# Shaping a nanobody against a bacterial sorting domain

The target is a secretion system C-terminal sorting domain-containing protein from a Cytophagales bacterium, possibly just one domain of it.

Target sequence: MGPCGSNGSARGIHFEEFAEDLQFTLFPNPAHDLVSLEIANPTSAAYTLTIMGMDGRTIETVVVNASEGSARVQQSISLQALSPGLYFINVTSGKQTLSQMVVKE

Starting nanobody: QVKLQESGGGLVQPGGSLRLSCASSVPISSFIAMGWYRQAPGKQRELVAGILIDGITLYADSVKGRFTISRDDAKNTVFLQMNSLTTEDTAVYYCNAVQDVNGEIPFYWGQGTQVTVSS

Folding the sequences together gives this model.
Amino acid sequence: MGPCGSNGSARGIHFEEFAEDLQFTLFPNPAHDLVSLEIANPTSAAYTLTIMGMDGRTIETVVVNASEGSARVQQSISLQALSPGLYFINVTSGKQTLSQMVVKE
Amino acid sequence: QVKLQESGGGLVQPGGSLRLSCASSVPISSFIAMGWYRQAPGKQRELVAGILIDGITLYADSVKGRFTISRDDAKNTVFLQMNSLTTEDTAVYYCNAVQDVNGEIPFYWGQGTQVTVSS
Repeated sequence: MGPCGSNGSARGIHFEEFAEDLQFTLFPNPAHDLVSLEIANPTSAAYTLTIMGMDGRTIETVVVNASEGSARVQQSISLQALSPGLYFINVTSGKQTLSQMVVKE
Repeated sequence: QVKLQESGGGLVQPGGSLRLSCASSVPISSFIAMGWYRQAPGKQRELVAGILIDGITLYADSVKGRFTISRDDAKNTVFLQMNSLTTEDTAVYYCNAVQDVNGEIPFYWGQGTQVTVSS
């Protein structure tokens, strides 16, 4: 669909010319008990975040609202209750969903 | 079309060993992670072991030191070596795999292989 839905192997690198595509970053990765999610230049009033295990099961869902035209959305996500392992953070905005991997140590 | 096929399950006595195989219809180098889950009757499916494309392995606490996950890219196969089996390991074992396709993370599952540990 858009000229490039690829983010270059999930490293989060996107060209500005793809402004309609949903993009977000996670840091740190690997993480211990906390990972931060950031969306620069949000295009939606709300984002749905889902934490998913390697089995594809949803562990937690969080709705994050973009404050009054903020230049970015930032949300902390706690991993304290999770076992060390591989997890996915899914972000949905309208019809778009993007996922990124996070390793909990 | 990605397909995963498990084999190697069966009946084994406590203390015995089994080696499970999961054959993939596509190169396993195309997956960012593969793993094994198990489901005993009346229980939720649980992670047993995982292996990432970079070789990092993950294990459930209940199987650490007894189970070993490995991969053979030339055979397009992931293995689970299960040693020192107990009746608590009785379950259907499922192989799964995860890809990264332009930021989407499709998940694939095998049909499962039964492992029964019984004296």

The site spans target strand residues M52, G53, G85, L86, F88, N90, T97, L98, S99, M101 and V103, and loop residues M54, D55, G56 and P84. Numbering is sequential along each chain, without an antibody scheme.

All structures here are models, and the binding effects estimated from them have not been tested experimentally. Each step is compared with the baseline, the best design so far, and its substitutions carry forward only if it does better. The first baseline is the starting nanobody, which the model cannot place reliably on the target.

## 1. G35F and L52D

Q: What do G35F in the binder's CDR1 loop and L52D in CDR2 do?

A: They are predicted to impair binding. Neither design has a dependable pose, so contacts cannot explain the result.

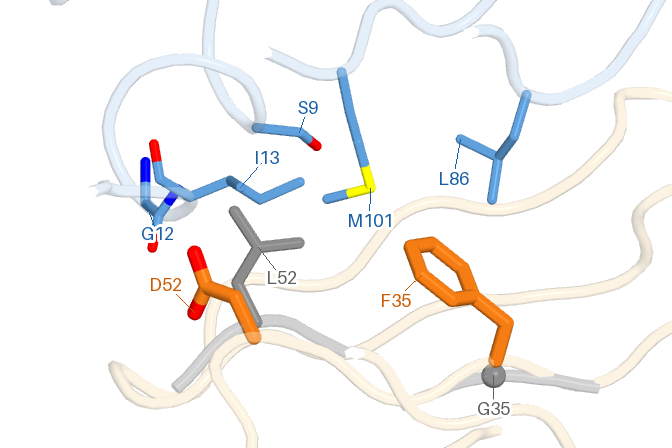
G35F and L52D near target I13, L86 and M101, with the baseline overlaid on the new pose (old side chains gray, new orange, target blue). Here and below, any dashes link polar atoms that lie close in one sampled model; the text goes by what most predictions agree on, which may be fewer bonds.

## 2. L58W and I105P

Q: How about L58W in CDR2 and I105P in CDR3?

A: This pair is predicted to improve binding and joins the baseline. A credible pose emerges, with W58 against target P84, G85 and L86, and P105 against target S99. The broad tryptophan ring may suit the backbone exposed at glycine, while proline may stiffen CDR3. Their contributions cannot be separated.

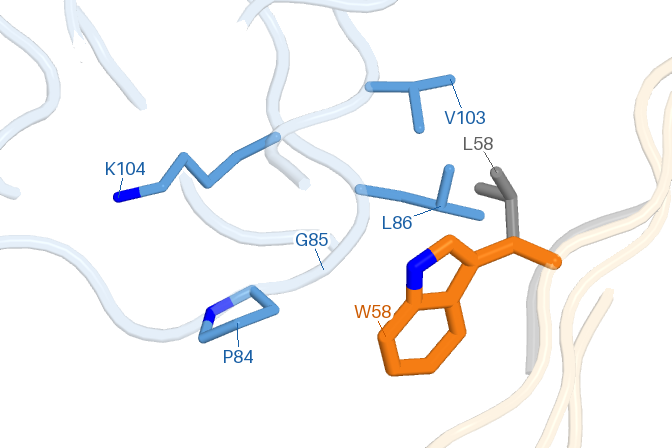
L58W near target P84, G85 and L86, with the baseline overlaid on the new pose.

## 3. I32V, N102G and P106A

Q: What follows from I32V in CDR1 with N102G and P106A in CDR3?

A: The variant outperforms in silico and becomes the baseline. Binder position 32 gives up target F88, and none of the new residues holds a lasting contact, so the benefit may be indirect. As the pose shifts, P105 reaches target F88, W58 adds target M54, and L52 moves from target M101 to L86. Binder A33 and L47 lose target M101 and M54, respectively.

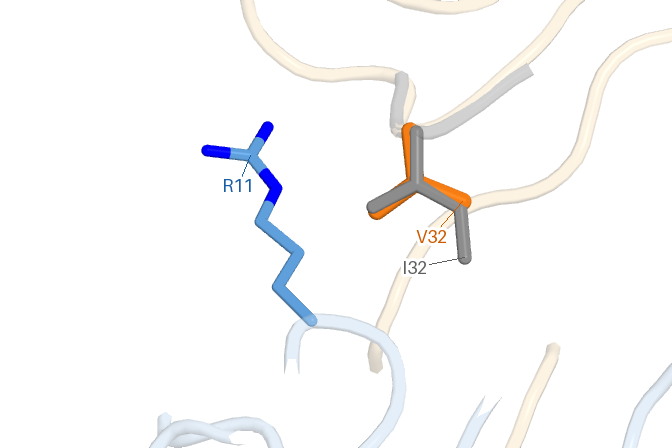
I32V near target R11, with the baseline overlaid on the new pose.

## 4. I53R and P105I

Q: What happens with I53R in CDR2 and the reversion P105I?

A: The result is a poorer predicted binder. Binder position 105 trades target F88 for S99, while position 53 has no stable contact either way. Binder Y37 and L47 gain contacts, but L52 loses target L86 and W58 loses target M54. Proline may help seat CDR3, though arginine could share the blame.

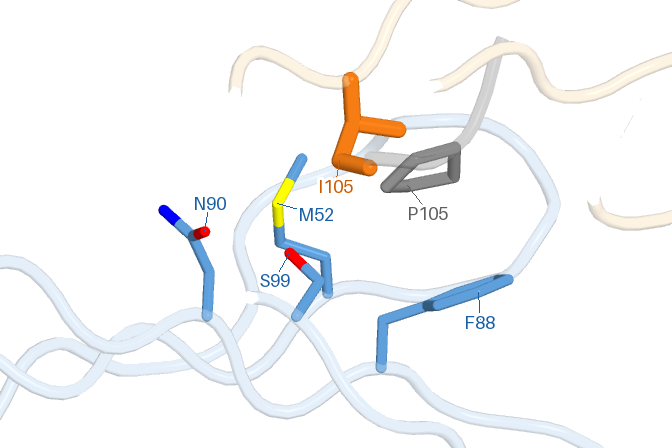
P105I beside target F88 and S99.

## 5. S29N and D100E

Q: Do S29N in CDR1 and D100E in CDR3 matter?

A: Predicted binding is about the same, and the baseline stays. Binder position 29 remains without a regular partner. The longer E100 reaches target F88, showing that an added contact need not bring a gain.

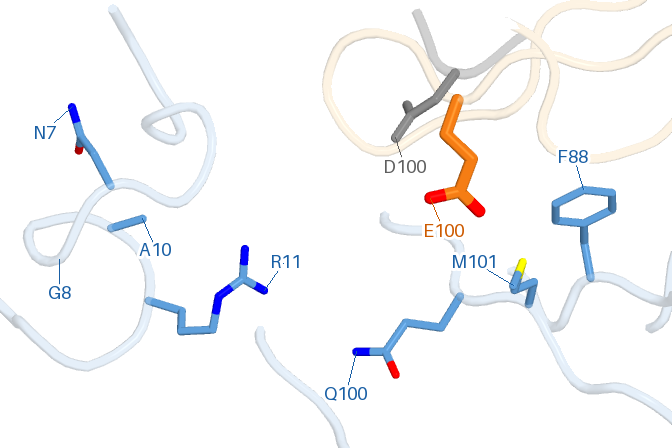
D100E near target R11, F88 and M101.

## 6. S29G, N96I and D100S

Q: How does S29G fare with N96I and D100S in CDR3?

A: The variant is less likely to bind, by the model. Binder N96 hydrogen-bonds to the backbone of target M54, whereas isoleucine, lacking a polar side chain, merely rests against that residue. G29 finds no consistent partner and S100 grazes target E16. The shifted pose adds a salt bridge from binder R45 to target D55, but separates L52 from target L86 and W58 from target M54.

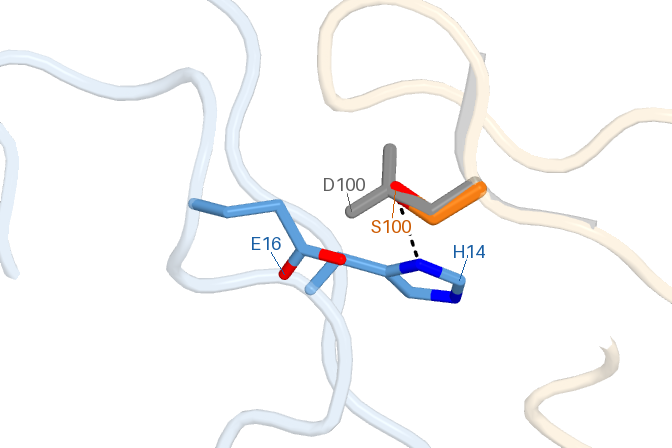
D100S near target H14 and E16, with the baseline overlaid on the new pose.

## 7. L52D, N96L and F107H

Q: What comes of L52D with N96L and F107H in CDR3?

A: They are predicted to impair binding severely. Binder F107 covers target M52, M54, D55, G56 and F88; histidine keeps G56 and hydrogen-bonds to the M54 backbone. L96 loses the asparagine's hydrogen bond, and D52 leaves target L86, only brushing M101. Polar replacements at 52 and 107 probably suit this greasy surface poorly.

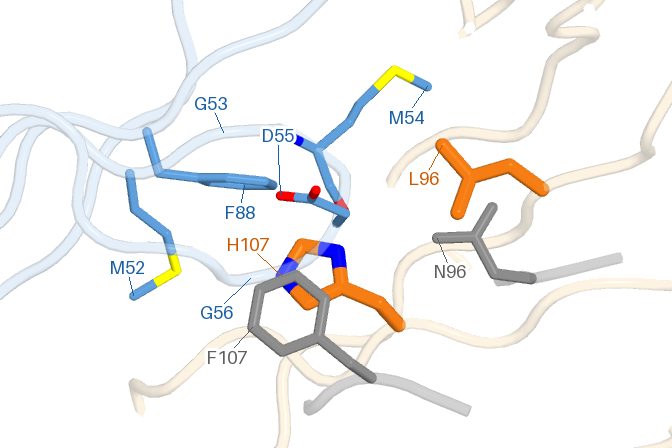
F107H and N96L around target M52, M54, G56 and F88.

## 8. V32A, A33G and I53V

Q: What if V32A, A33G and I53V trim side chains in CDR1 and CDR2?

A: The design underperforms in silico. Without its methyl group, binder position 33 only skims target M54 and M101. A32 picks up target M101, and position 53 stays unengaged. The pose shifts, with Y37 moving from target D55 to M54 and W58 losing M54. The alanine may fill a small space that glycine leaves open.

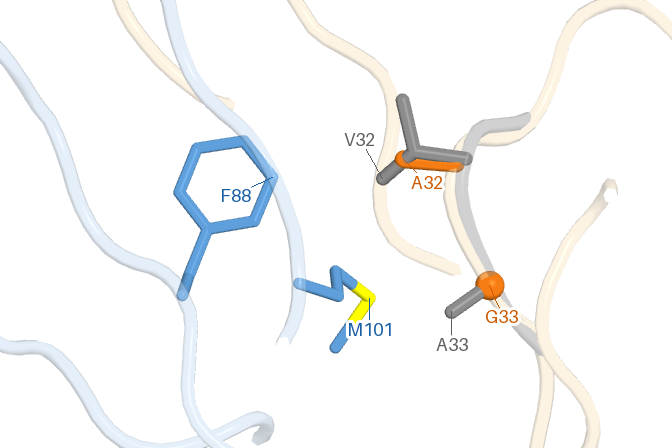
V32A and A33G near target F88 and M101, with the baseline overlaid on the new pose.

## 9. W58L, D100S and G102Q

Q: What is the effect of W58L, D100S and G102Q?

A: This is a far poorer predicted binder. W58 spans target M54, P84, G85 and L86, but leucine reaches only G85 and V103, and binder A33 also loses target M54. Neither CDR3 position has a persistent contact before or after, which points to the missing aromatic ring as the likely cause.

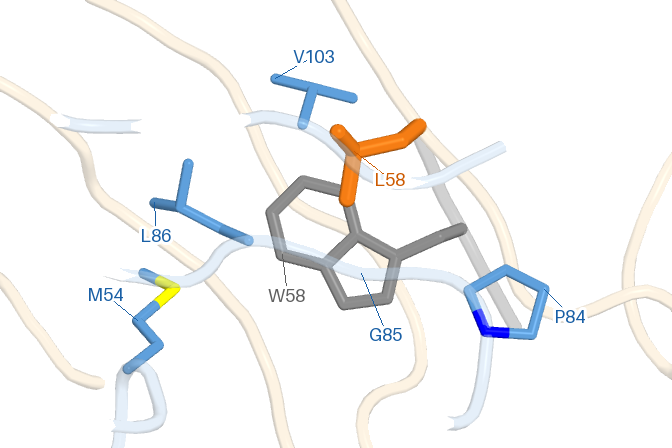
W58L beside target M54, P84, G85, L86 and V103.

## 10. E104W and P105V

Q: How do the CDR3 neighbors E104W and P105V perform?

A: They underperform in silico. Binder E104 lies against target T97, a contact the bulky tryptophan fails to keep as the pose shifts. V105 still meets target F88, although it may shape the loop differently from proline.

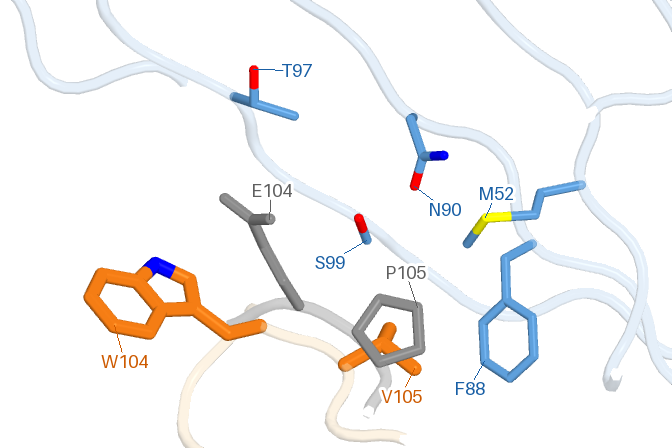
E104W and P105V near target F88, T97 and S99.

## 11. A33T and D100G

Q: Where do A33T and D100G lead?

A: By the model, the variant is much less likely to bind. T33 keeps target M54 and adds M101, but the binder shifts, bringing Y37 and L47 onto target M54 and taking W58 off it. Threonine may be too large here. Position 100 has no settled contact in either form, though glycine could loosen CDR3.

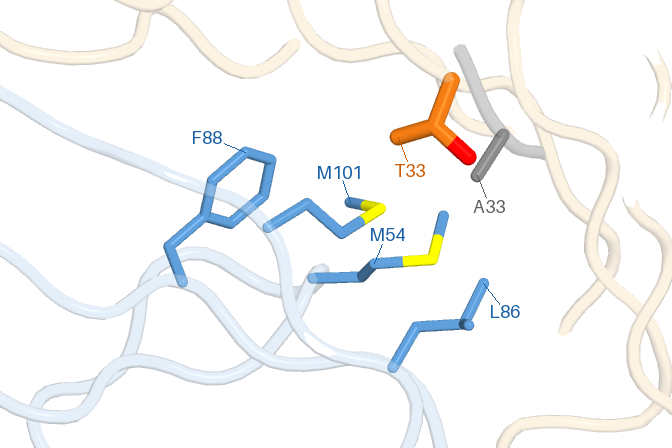
A33T among target M54, L86, F88 and M101.

## 12. I53Y and E104L

Q: What about I53Y with E104L?

A: The result is a better predicted binder, and both carry forward. In an adjusted pose, Y53 meets target M101, where isoleucine had no lasting partner, and L104 retains target T97. Aromatic rings often pair well with methionine, and leucine may suit the threonine methyl better than glutamate does. Either could account for the gain.

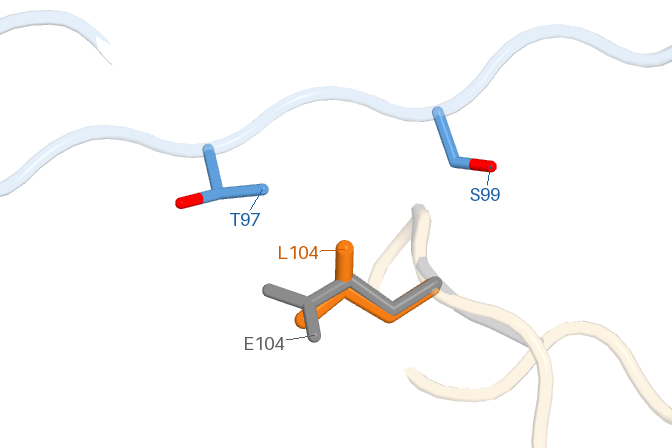
E104L beside target T97 and S99.

## 13. I56T, W58F and Q99E

Q: What changes with I56T and W58F in CDR2 and Q99E in CDR3?

A: Predicted binding is essentially level, so the baseline stands. F58 keeps target P84 and G85, exchanging M54 and L86 for V103, while binder Y53 loses target M101. Positions 56 and 99 remain unengaged. Set against step 9, this suggests a smaller aromatic ring can serve at 58.

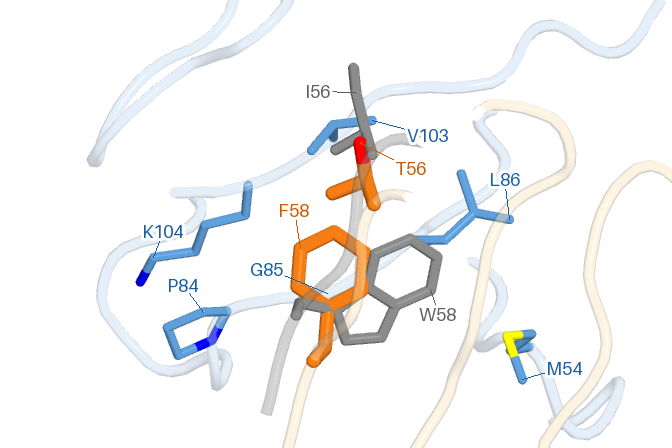
W58F and I56T near target P84, G85, L86 and V103.

## 14. G35Y and L104S

Q: How does the binder respond to G35Y and L104S?

A: It underperforms badly in silico. G35 only grazes target M54, while tyrosine presses against M54 and L86 in a different pose. S104 swaps target T97 for glancing contacts along L98 to M101. The baseline pose may have no room for a ring at 35.

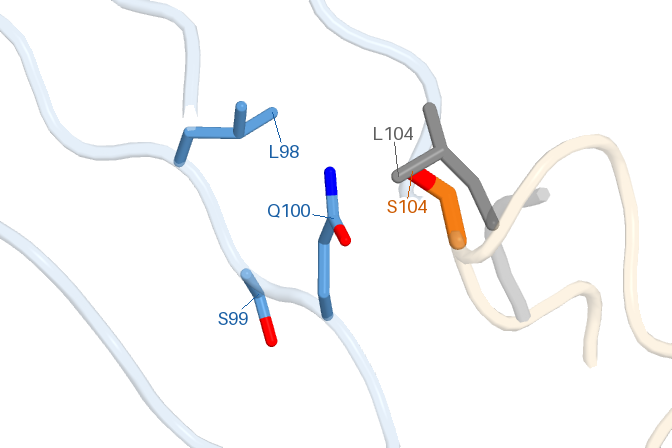
L104S near target L98, S99 and Q100, with the baseline overlaid on the new pose.

## 15. A33S and G35R

Q: What do A33S and G35R do in CDR1?

A: They are predicted to impair binding sharply. Binder A33 and G35 both lie by target M54, and the variant can no longer be placed reliably. Bulk and charge beside that methionine are plausible causes, but there are no trustworthy new contacts to check.

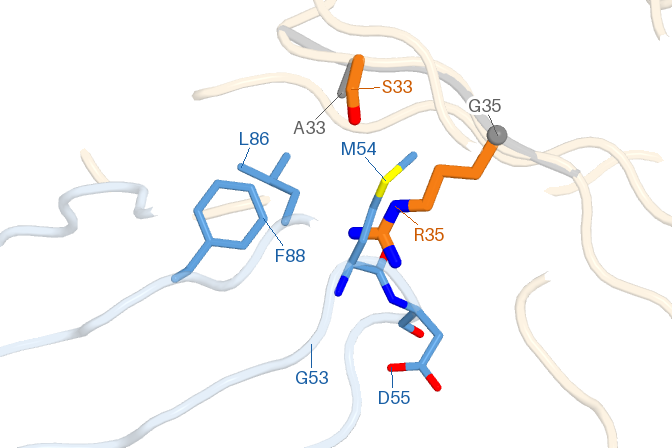
A33S and G35R near target M54, L86 and F88, with the variant overlaid on the baseline pose.

## 16. A33M and P105F

Q: What happens with the larger hydrophobic side chains of A33M and P105F?

A: The model rates binding as far less likely. In the baseline, A33 meets target M54 and P105 meets target F88; the variant has no convincing pose. Crowding may outweigh the apparent chemical match.

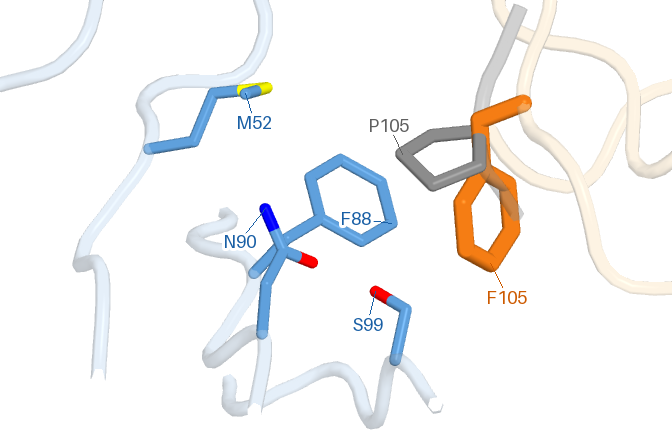
P105F near target M52 and F88, with the variant overlaid on the baseline pose.

## 17. D54S and Q99E

Q: Do the binder substitutions D54S in CDR2 and Q99E make a difference?

A: Predicted binding is roughly unchanged, and neither is kept. Neither position engages the target consistently before or after, which probably explains the tolerance.

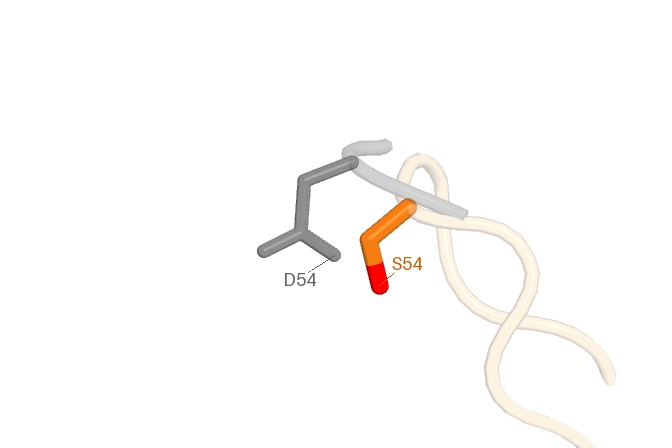
Binder D54S, with no target residue close enough to draw.

## 18. A33P, V98I and F107I

Q: How does A33P combine with V98I and F107I in CDR3?

A: The combination is a much poorer predicted binder. P33 keeps target M54, and I98 keeps target M54 and F88. I107, however, loses target F88 and only brushes M52 and the M54 to G56 loop. Although binder P105 gains target M52, the flat phenylalanine ring seems hard to replace. Proline could also distort CDR1.

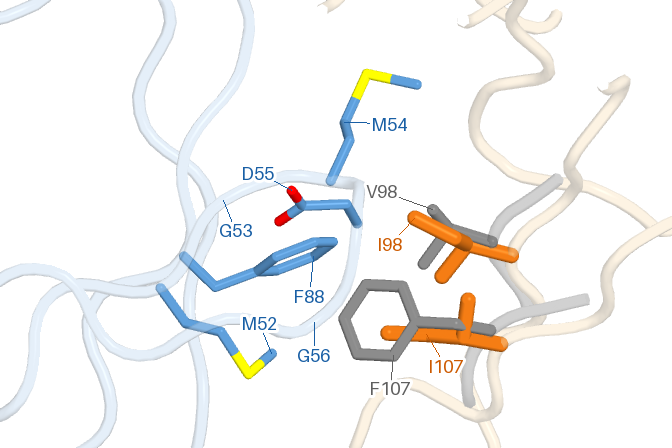
F107I and V98I around target M52, M54, G56 and F88.

## 19. L52I and N96D

Q: What results from the similarly sized replacements L52I and N96D?

A: They are predicted to impair binding. L52 rests on target L86 and M101, while isoleucine only skims I13, L86 and V103. D96 loses the hydrogen bond to the target M54 backbone. Aspartate lacks asparagine's donor group and may also be repelled by target D55.

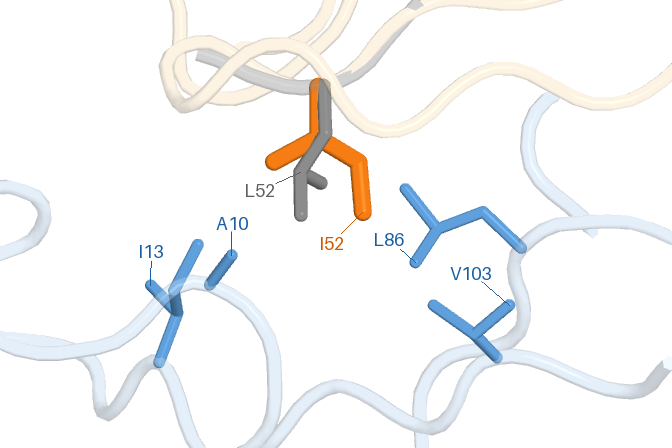
L52I near target I13, L86 and V103, with the baseline overlaid on the new pose.

## The resulting design

The best design comes from step 12 and carries I32V, I53Y, L58W, N102G, E104L, I105P and P106A. It is a far better predicted binder than the start, with a confidently modeled interface.

Final sequence: QVKLQESGGGLVQPGGSLRLSCASSVPISSFVAMGWYRQAPGKQRELVAGILYDGITWYADSVKGRFTISRDDAKNTVFLQMNSLTTEDTAVYYCNAVQDVGGLPAFYWGQGTQVTVSS

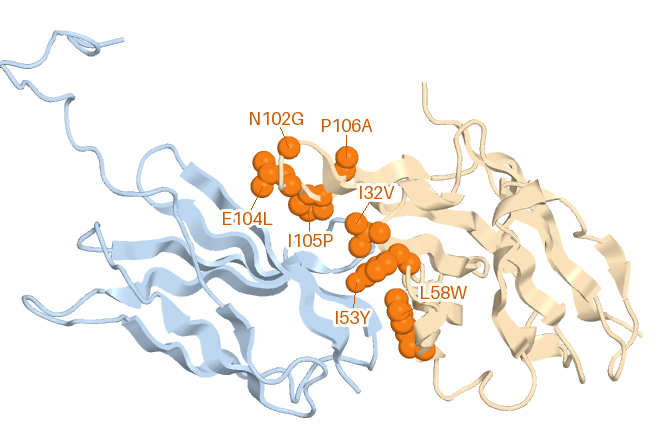
The final complex, with the target pale blue, the binder pale orange and side chains that differ from the start as orange spheres.

## What this target wants

The predictions favor a close, mostly hydrophobic fit around target M54, L86 and F88. Because substitutions always come in groups, each positional preference is an inference.

On the binder, the models favor aromatic rings in two places: phenylalanine at 107, over target M52, M54, G56 and F88, and tryptophan or phenylalanine at 58, over target P84 and G85. They also favor asparagine at 96 for its hydrogen bond to the target backbone, and the small A33 and G35 beside target M54. Around this core, V98 and P105 meet target F88, L52 covers target L86, V32 and Y53 meet target M101, and L104 rests on target T97. Framework Y37 and W109 lie against target D55.

The predictions argue against changing the binder's alanine at 33, adding bulk at 35, or giving up L52, N96, P105 or the rings at 58 and 107. Changes tried at binder positions 54, 56 and 99, which have no stable target contact, offer no predicted gain.